The surface of Immunity protein 8 covered by the binder ran across several strands, their neighbouring loops and the edges of nearby helices. It was rich in acidic side chains, interspersed with leucines and aromatic rings. The binder was a 66-residue miniprotein of two helices joined by a loop. All structures and binding effects described here were predicted by computation, and none is an experimental finding.

Target sequence: MHAEIRYLHTPDMEPDTYVPDDPDRFLFLVQMLAGPVGEPGEESFDFEVCTPGWLHQQVQQDGLRNGRHHVIVDTFDWPALQTYFQNLVATCTGADWNEVSAKLARYGRWEFEDYTPAPDKA

Starting binder sequence: SKRARLERLHEAFAVELRARFGETFDERRARFVQLGGDADDVPAYQERNLAALEERMAKTMELILQ

Computed backbone of the complex, before any changes:
Amino acid sequence: MHAEIRYLHTPDMEPDTYVPDDPDRFLFLVQMLAGPVGEPGEESFDFEVCTPGWLHQQVQQDGLRNGRHHVIVDTFDWPALQTYFQNLVATCTGADWNEVSAKLARYGRWEFEDYTPAPDKA
Amino acid sequence: SKRARLERLHEAFAVELRARFGETFDERRARFVQLGGDADDVPAYQERNLAALEERMAKTMELILQ
Repeated sequence: MHAEIRYLHTPDMEPDTYVPDDPDRFLFLVQMLAGPVGEPGEESFDFEVCTPGWLHQQVQQDGLRNGRHHVIVDTFDWPALQTYFQNLVATCTGADWNEVSAKLARYGRWEFEDYTPAPDKA
Repeated sequence: SKRARLERLHEAFAVELRARFGETFDERRARFVQLGGDADDVPAYQERNLAALEERMAKTMELILQ
């Protein structure tokens, strides 16, 4: 079993027209909606796309930054990012959707990763 | 202004996302139960997920506007 990308959301900009104000320092969110090939359903995996310059600035301001779910790029290149996400779903394979989604969650913030079952009752 | 443009983009995304969650509710509910959740908790869990995403988007907007 493997995933397919249902959609890529970019809430902060339009990929077809986006030009970063600073090509060396930018950040935007990508939400990847992915689901099993040939079956209904989709789940979100969120990524923070940024440049080393933007990341360096954050580390200087805050002392450190957890790099989980970041995609670090040299330049804005939407076709290259689309290729990255396609390759990610092509390599994160497994016996069932539980295994596939767990592998994808290593890279993106999975919509169910913070789920904690409610305490008994109640 | 740059802030106003980002706010409009974020609002449009939230509308689209809520509509898409509505269209995929049954599949997400089944998945939530498969992961050990209570089916009755799904609406509250989805609202918490959306609120958390909106908070991350607001923080990202502040960083973009710096």

At the outset, the binder's first helix ran from target P11 and D12, past the acidic E42 and E43, to the aromatic W110, F112 and Y115. Its second helix returned past target R109 and D46 to L27 and W54. Each design was made from the running best, initially this starting sequence.

K2->Y/L35->E/D41->K/L63->P in the binder likely gave a far poorer binder than the running best. Binder K2 had formed a salt bridge with target D21, L35 had rested against target W110 and F112, and L63 against target L27 and W54, while D41 had no lasting partner. The variant could not be placed reliably, so its contacts were unknown. A charge beside aromatic rings and a proline within a helix were both plausible liabilities.

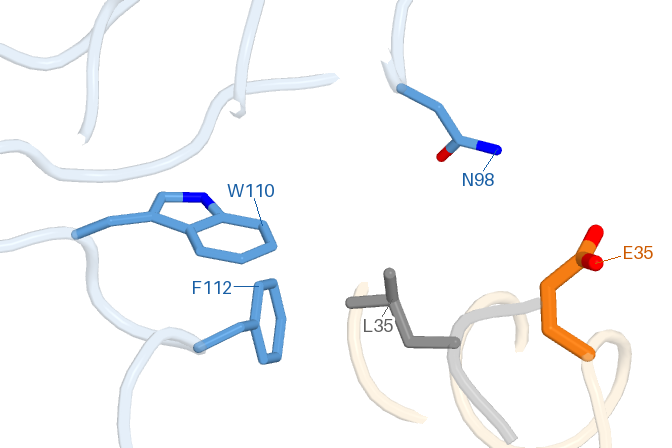
Binder L35->E, overlaid on the earlier pose near target N98, W110 and F112, with the old side chain gray, the new one orange and target residues blue. Throughout, dashed lines are the polar contacts of just the one model drawn; the text counts only contacts that most of the models share.

According to the prediction, R56->E made the binder worse at holding the target. In the second helix, R56 had paired with target D46 while lying against the like-charged target R109. Glutamate formed a salt bridge with R109 instead, but gave up D46 and approached the negative target E48. On this patch of mixed charge, the reversal apparently exchanged one repulsion for another.

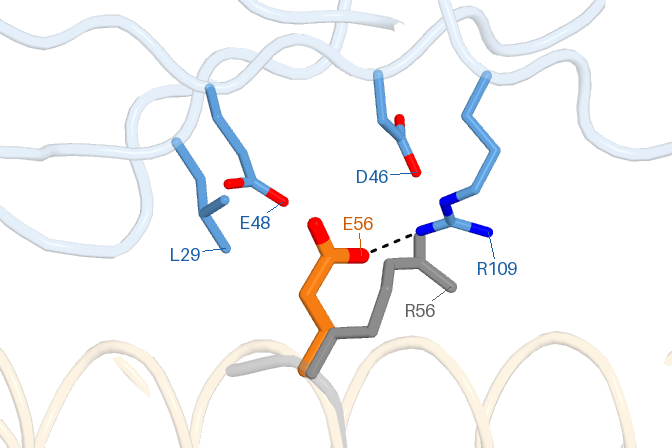
Binder R56->E near target L29, D46, E48 and R109.

The H10->F variant, built from the running best, was predicted to be much the weaker binder. Histidine in the first helix had lain against target P11 and hydrogen-bonded to target D12. Phenylalanine touched both but could not make that bond, and binder N49 also lost its hydrogen bond to the backbone of target E111. This suggested that position 10 needed a polar group more than a ring.

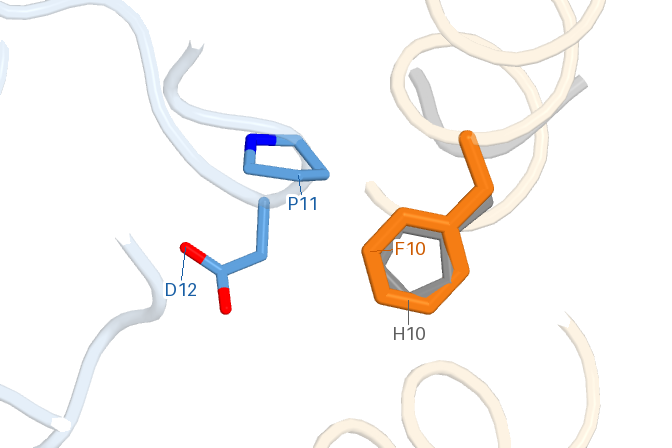
Binder H10->F beside target P11 and D12.

R56->S likely produced a poorer binder than the running best. Serine removed the repulsion with target R109, but was too short to keep any lasting contact. Both replacements at this position had thus lost the bridge to target D46 and the packing against R109, which probably outweighed the cost of arginine's like-charged neighbour.

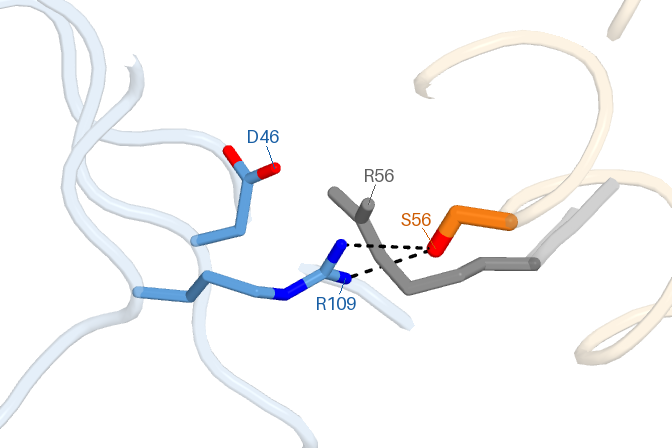
Binder R56->S beside target D46 and R109.

In the prediction, G36->Y/G37->I left the binder far worse at holding the target. Both glycines sat in the connecting loop and only grazed target Y115. No dependable arrangement of the new complex emerged. Glycine permits backbone angles that other residues resist, so the bulky replacements may have distorted the turn or crowded the target.

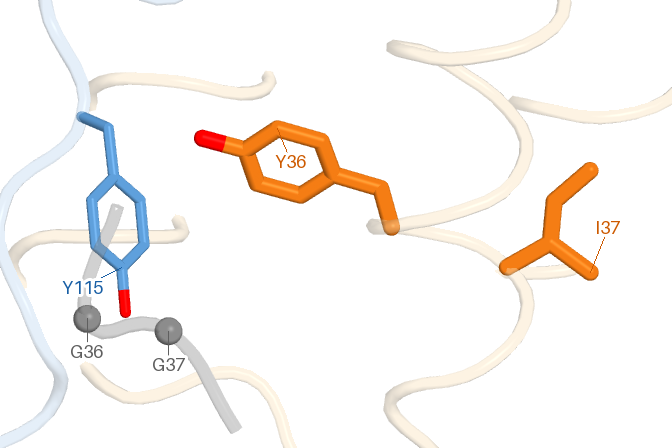
Binder G36->Y/G37->I, overlaid on the earlier pose beside target Y115.

The L6->I/E23->A variant was computed to be the stronger binder, and it became the running best. In the first helix, L6 had packed against target D12, whereas isoleucine only brushed target P11 and D12. Binder L9 gained contact with target M13, and position 23 engaged the target neither before nor after. Alanine might have steadied the helix, but the contacts did not clearly explain the gain.

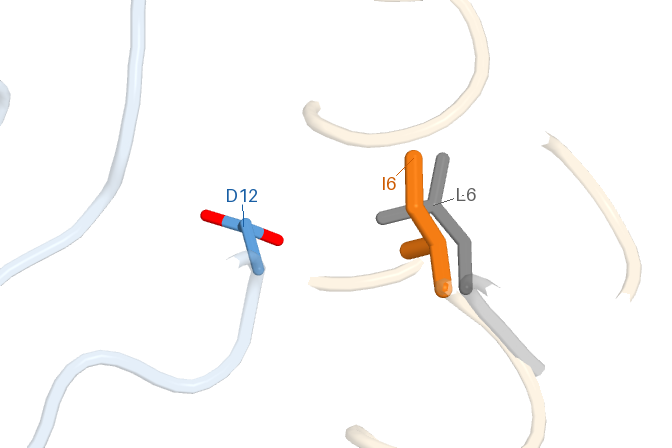
Binder L6->I beside target D12.

With L17->P, the design was likely a far poorer binder than the running best. Leucine had only skimmed target Q31, so little was lost directly when proline made no contact. Elsewhere, however, binder F13, F32 and N49 lost contacts with target Q31, F112 and E111, respectively. Proline lacks the backbone hydrogen needed for helical bonding, and it probably disturbed the first helix enough to shift distant side chains.

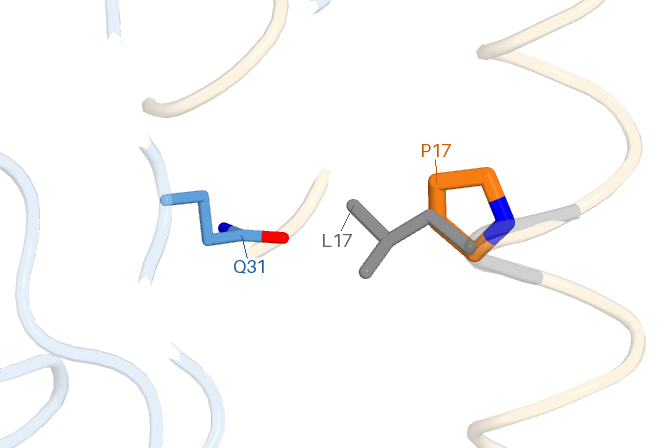
Binder L17->P beside target Q31.

According to the prediction, F13->L/E16->Q/T60->Y/L63->Q made the binder much worse at holding the target. In the first helix, L13 kept target H9 and P11 but no longer reached Q31, while Q16 preserved a hydrogen bond to H9. In the second, Y60 stayed against target L27 and L29 and added a hydrogen bond to E48. Binder Q63 bonded to target Q58 but abandoned L27 and W54. Lost nonpolar packing may have outweighed the new bonds, although no single replacement could be blamed.

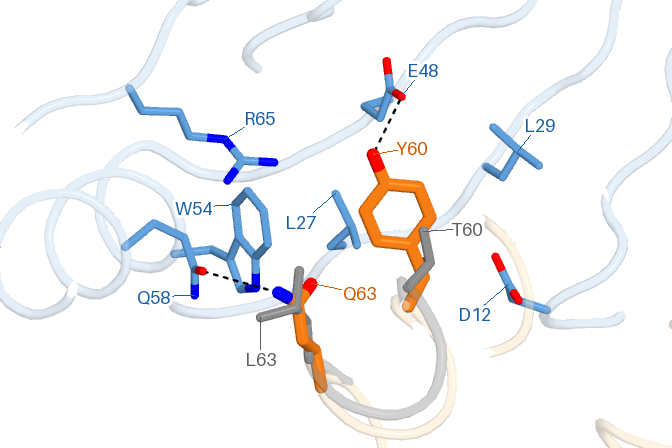
Binder T60->Y/L63->Q among target D12, L27, L29, E48, W54, Q58 and R65.

Built from the running best, the L17->F/Y45->W variant was expected to be the weaker binder. Phenylalanine at 17 made no more of target Q31 than leucine had. In the second helix, tryptophan lay against target E111, F112 and Y115 but lost tyrosine's hydrogen bond to the E111 backbone, and binder N49 lost its bond there too. The larger ring perhaps could not make up for those polar contacts.

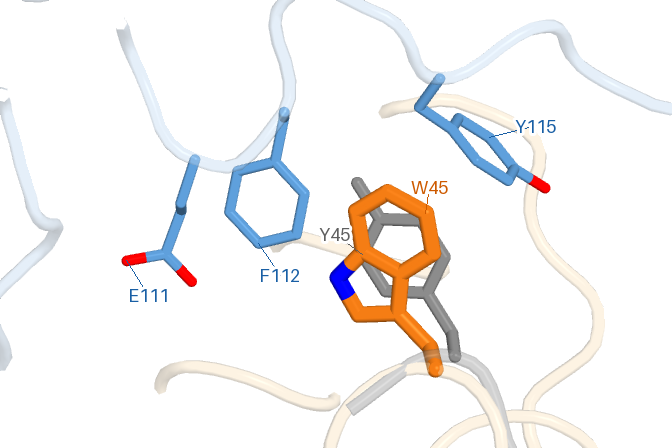
Binder Y45->W near target E111, F112 and Y115.

H10->N/Q34->E in the first helix likely yielded a poorer binder than the running best. Asparagine bonded to the backbone of target P11 but lacked histidine's bond to D12, while E34 turned a faint contact with target N98 into a hydrogen bond. Binder R28 lost its bond to the backbone of target E42, and M57 moved from target L29 to P11. Those losses, or extra negative charge facing an acidic target, might have been responsible.

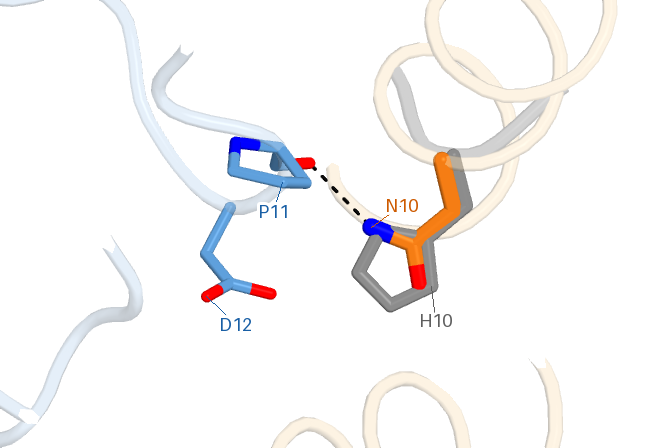
Binder H10->N beside target P11 and D12.

As modelled, A52->G made the binder no better or worse at holding the target. Neither residue at this second-helix position had a lasting contact with the target. Glycine usually costs a helix some stability, but it seemed tolerated here. The running best stayed unchanged.

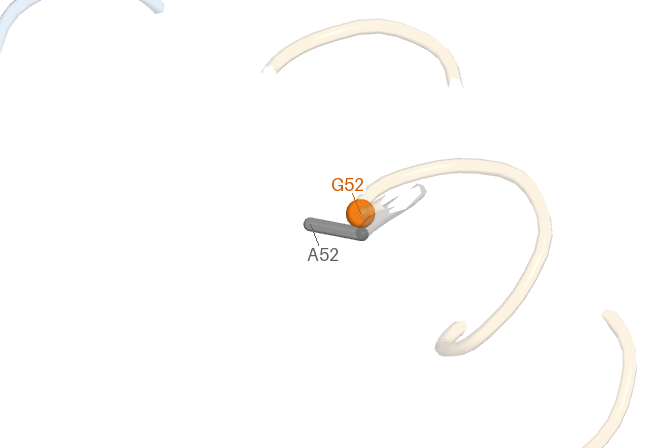
Binder A52->G, with no target residue close enough to be drawn.

The I6->L/H10->N/V42->Y/A52->G variant was predicted to be the stronger binder, and all four replacements were carried forward. The restored L6 again lay against target D12, and this time N10 hydrogen-bonded to both D12 and the backbone of target P11. Binder Y42 lightly touched target E111 and F112, where valine had no steady partner, and G52 remained out of contact. Binder F21 and N49 gained packing against target E111, although E16 lost its bond to target H9 and some packing around target G41 and E42 disappeared. The fuller bonding of N10 may have helped, but its share could not be separated from the rest.

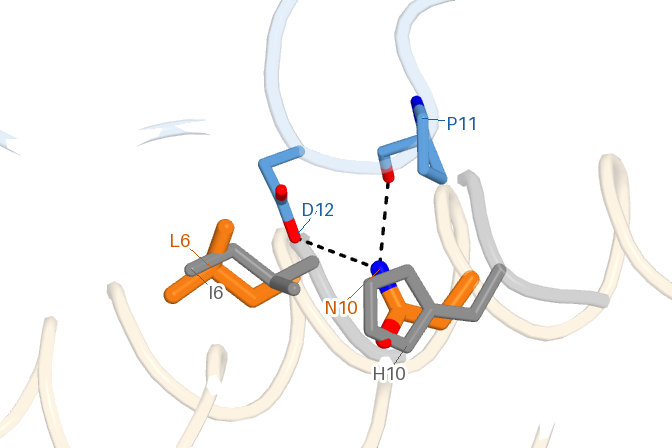
Binder H10->N/I6->L beside target P11 and D12.

K2->E/R31->F likely gave a far poorer binder than the new running best. At the start of the first helix, E2 replaced a salt bridge to target D21 with a like-charge encounter. Binder R31 had bridged to target E43 and hydrogen-bonded to target N98 and S101. Phenylalanine found packing with target P36, G41, E42, E43 and W97, but could supply none of those polar interactions. Both replacements removed a positive partner from an acidic site, a plausible reason for the large loss.

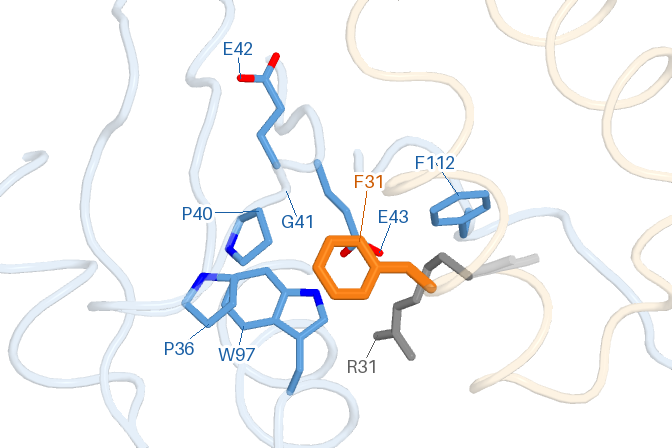
Binder R31->F among target P36, P40, G41, E42, E43, W97 and F112.

By the prediction, L6->K/F32->D/L35->Y/R56->L made the binder far worse at holding the target. Binder F32 and L35 had together covered target W110, F112 and Y115, L6 had touched target D12, and R56 had paired with target D46. The variant's placement was too uncertain to assign new contacts. Aspartate seemed particularly ill suited to an aromatic patch flanked by acids, though any of the replacements could have contributed.

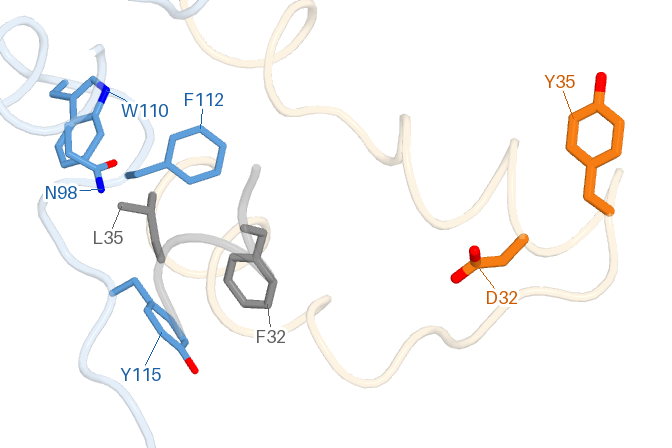
Binder L35->Y/F32->D, overlaid on the earlier pose near target N98, W110, F112 and Y115.

The L9->F/N10->H/G37->L/T60->R variant was computed to be neither stronger nor weaker, and it was not kept. Binder position 9 shifted from target E14 to M13, H10 retained a bond to target D12, and L37 settled against target Y115. Binder R60 kept threonine's packing on target L27 and L29 and added salt bridges to target D12 and E48. These gains may have been cancelled by losses elsewhere, including the bridge from binder R56 to target D46 and the bond from the binder G36 backbone to target Y115.

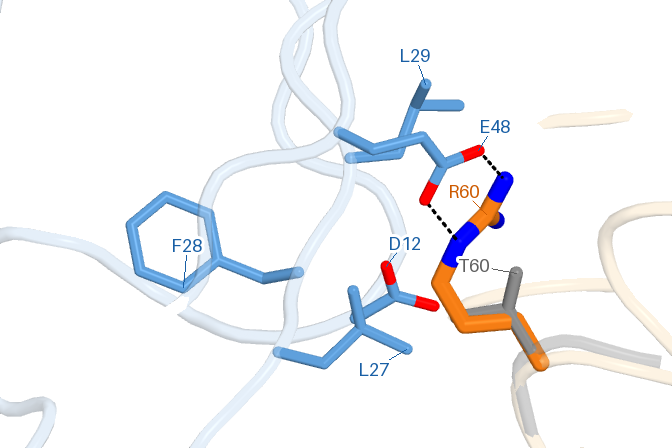
Binder T60->R among target D12, L27, F28, L29 and E48.

With L6->F/F13->P/R31->V/L35->S, the design was likely a much poorer binder than the running best. Binder F6 only grazed target D12, and P13 stayed near target H9 and P11 but lost Q31. Valine at 31 kept some packing without arginine's bonds to target E43, N98 and S101. Serine at 35 bonded to target E43 and still touched W110, but let go of F112. A proline inside the first helix probably compounded these losses.

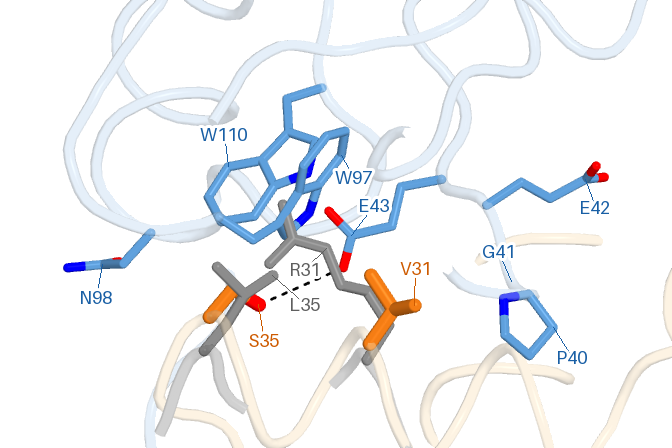
Binder R31->V/L35->S, with the old binder overlaid on the new pose, near target P40, G41, E42, E43, W97, N98 and W110.

According to the prediction, E16->Y/Q34->V made the binder worse at holding the target. Tyrosine packed against and hydrogen-bonded to target H9, which glutamate had scarcely reached, while position 34 remained at the fringe of target N98. However, binder N10 lost its bonds to target P11 and D12, and R28 lost its bond to the backbone of target E42. A local gain had apparently come at the expense of contacts along the same helix.

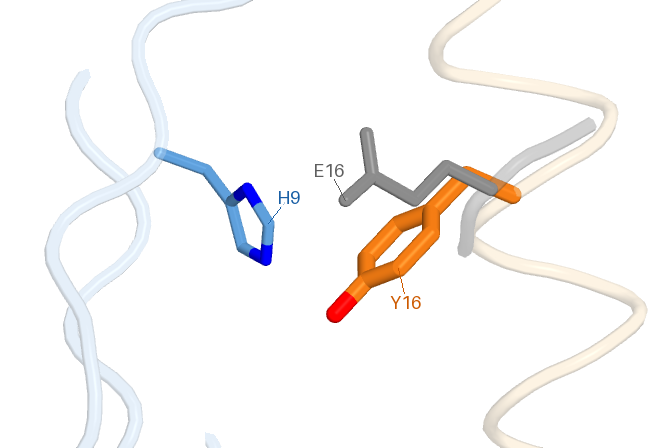
Binder E16->Y beside target H9.

The L17->N variant, built from the running best, was predicted to be the stronger binder and was kept. Where leucine had merely brushed target Q31, asparagine formed a hydrogen bond with it. Side-chain amides can both donate and accept such bonds, which makes them natural partners. With no other replacement involved, this bond was the likeliest explanation.

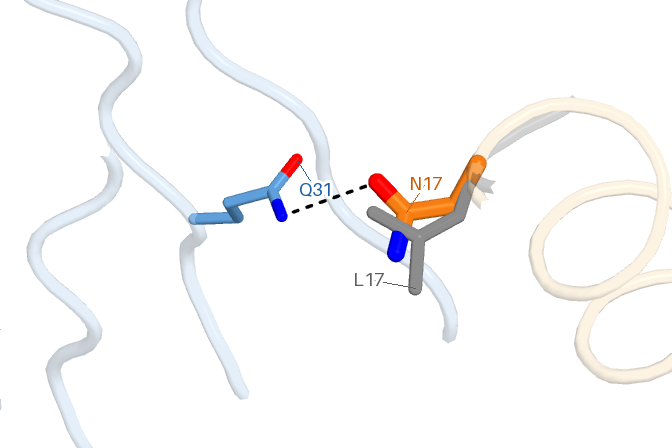
Binder L17->N beside target Q31.

That design was the best overall, and it was predicted to bind far better than the start, with a confidently modelled interface. It carried H10->N/L17->N/E23->A/V42->Y/A52->G, position 6 having returned to leucine.

Final binder sequence: SKRARLERLNEAFAVENRARFGATFDERRARFVQLGGDADDYPAYQERNLAGLEERMAKTMELILQ

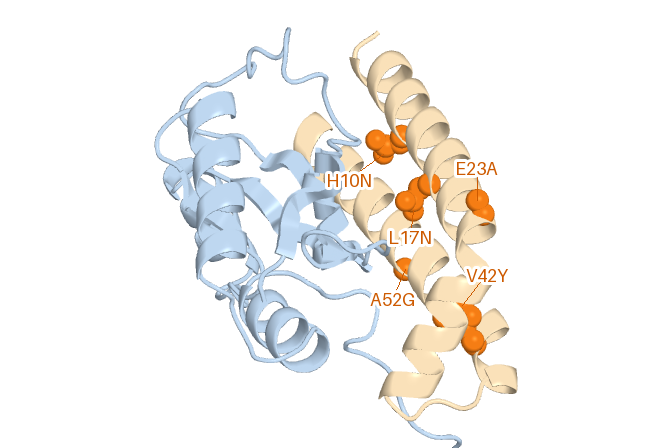
The whole final complex, with the target pale blue, the binder pale orange and side chains that differ from the start shown as orange spheres.

Taken together, the predictions favored positive binder side chains opposite the target's acids: K2 at D21, R20 at E42, R28 at E42 and E111, R31 at E43, and R56 at D46. Of these, only R56 was replaced on its own. They also favored nonpolar or aromatic binder residues F32, L35 and Y45 over the target's W110, F112 and Y115 patch, F13 against target H9 and P11, and L63 against target L27 and W54, although that evidence came from combined replacements. Binder positions 10 and 17 did best with hydrogen-bonding side chains: asparagine or histidine facing target P11 and D12, and asparagine facing target Q31. The predictions argued against proline within the helices, phenylalanine at binder position 10, enlarging both loop glycines together, and giving up established salt bridges or nonpolar packing for a new local contact.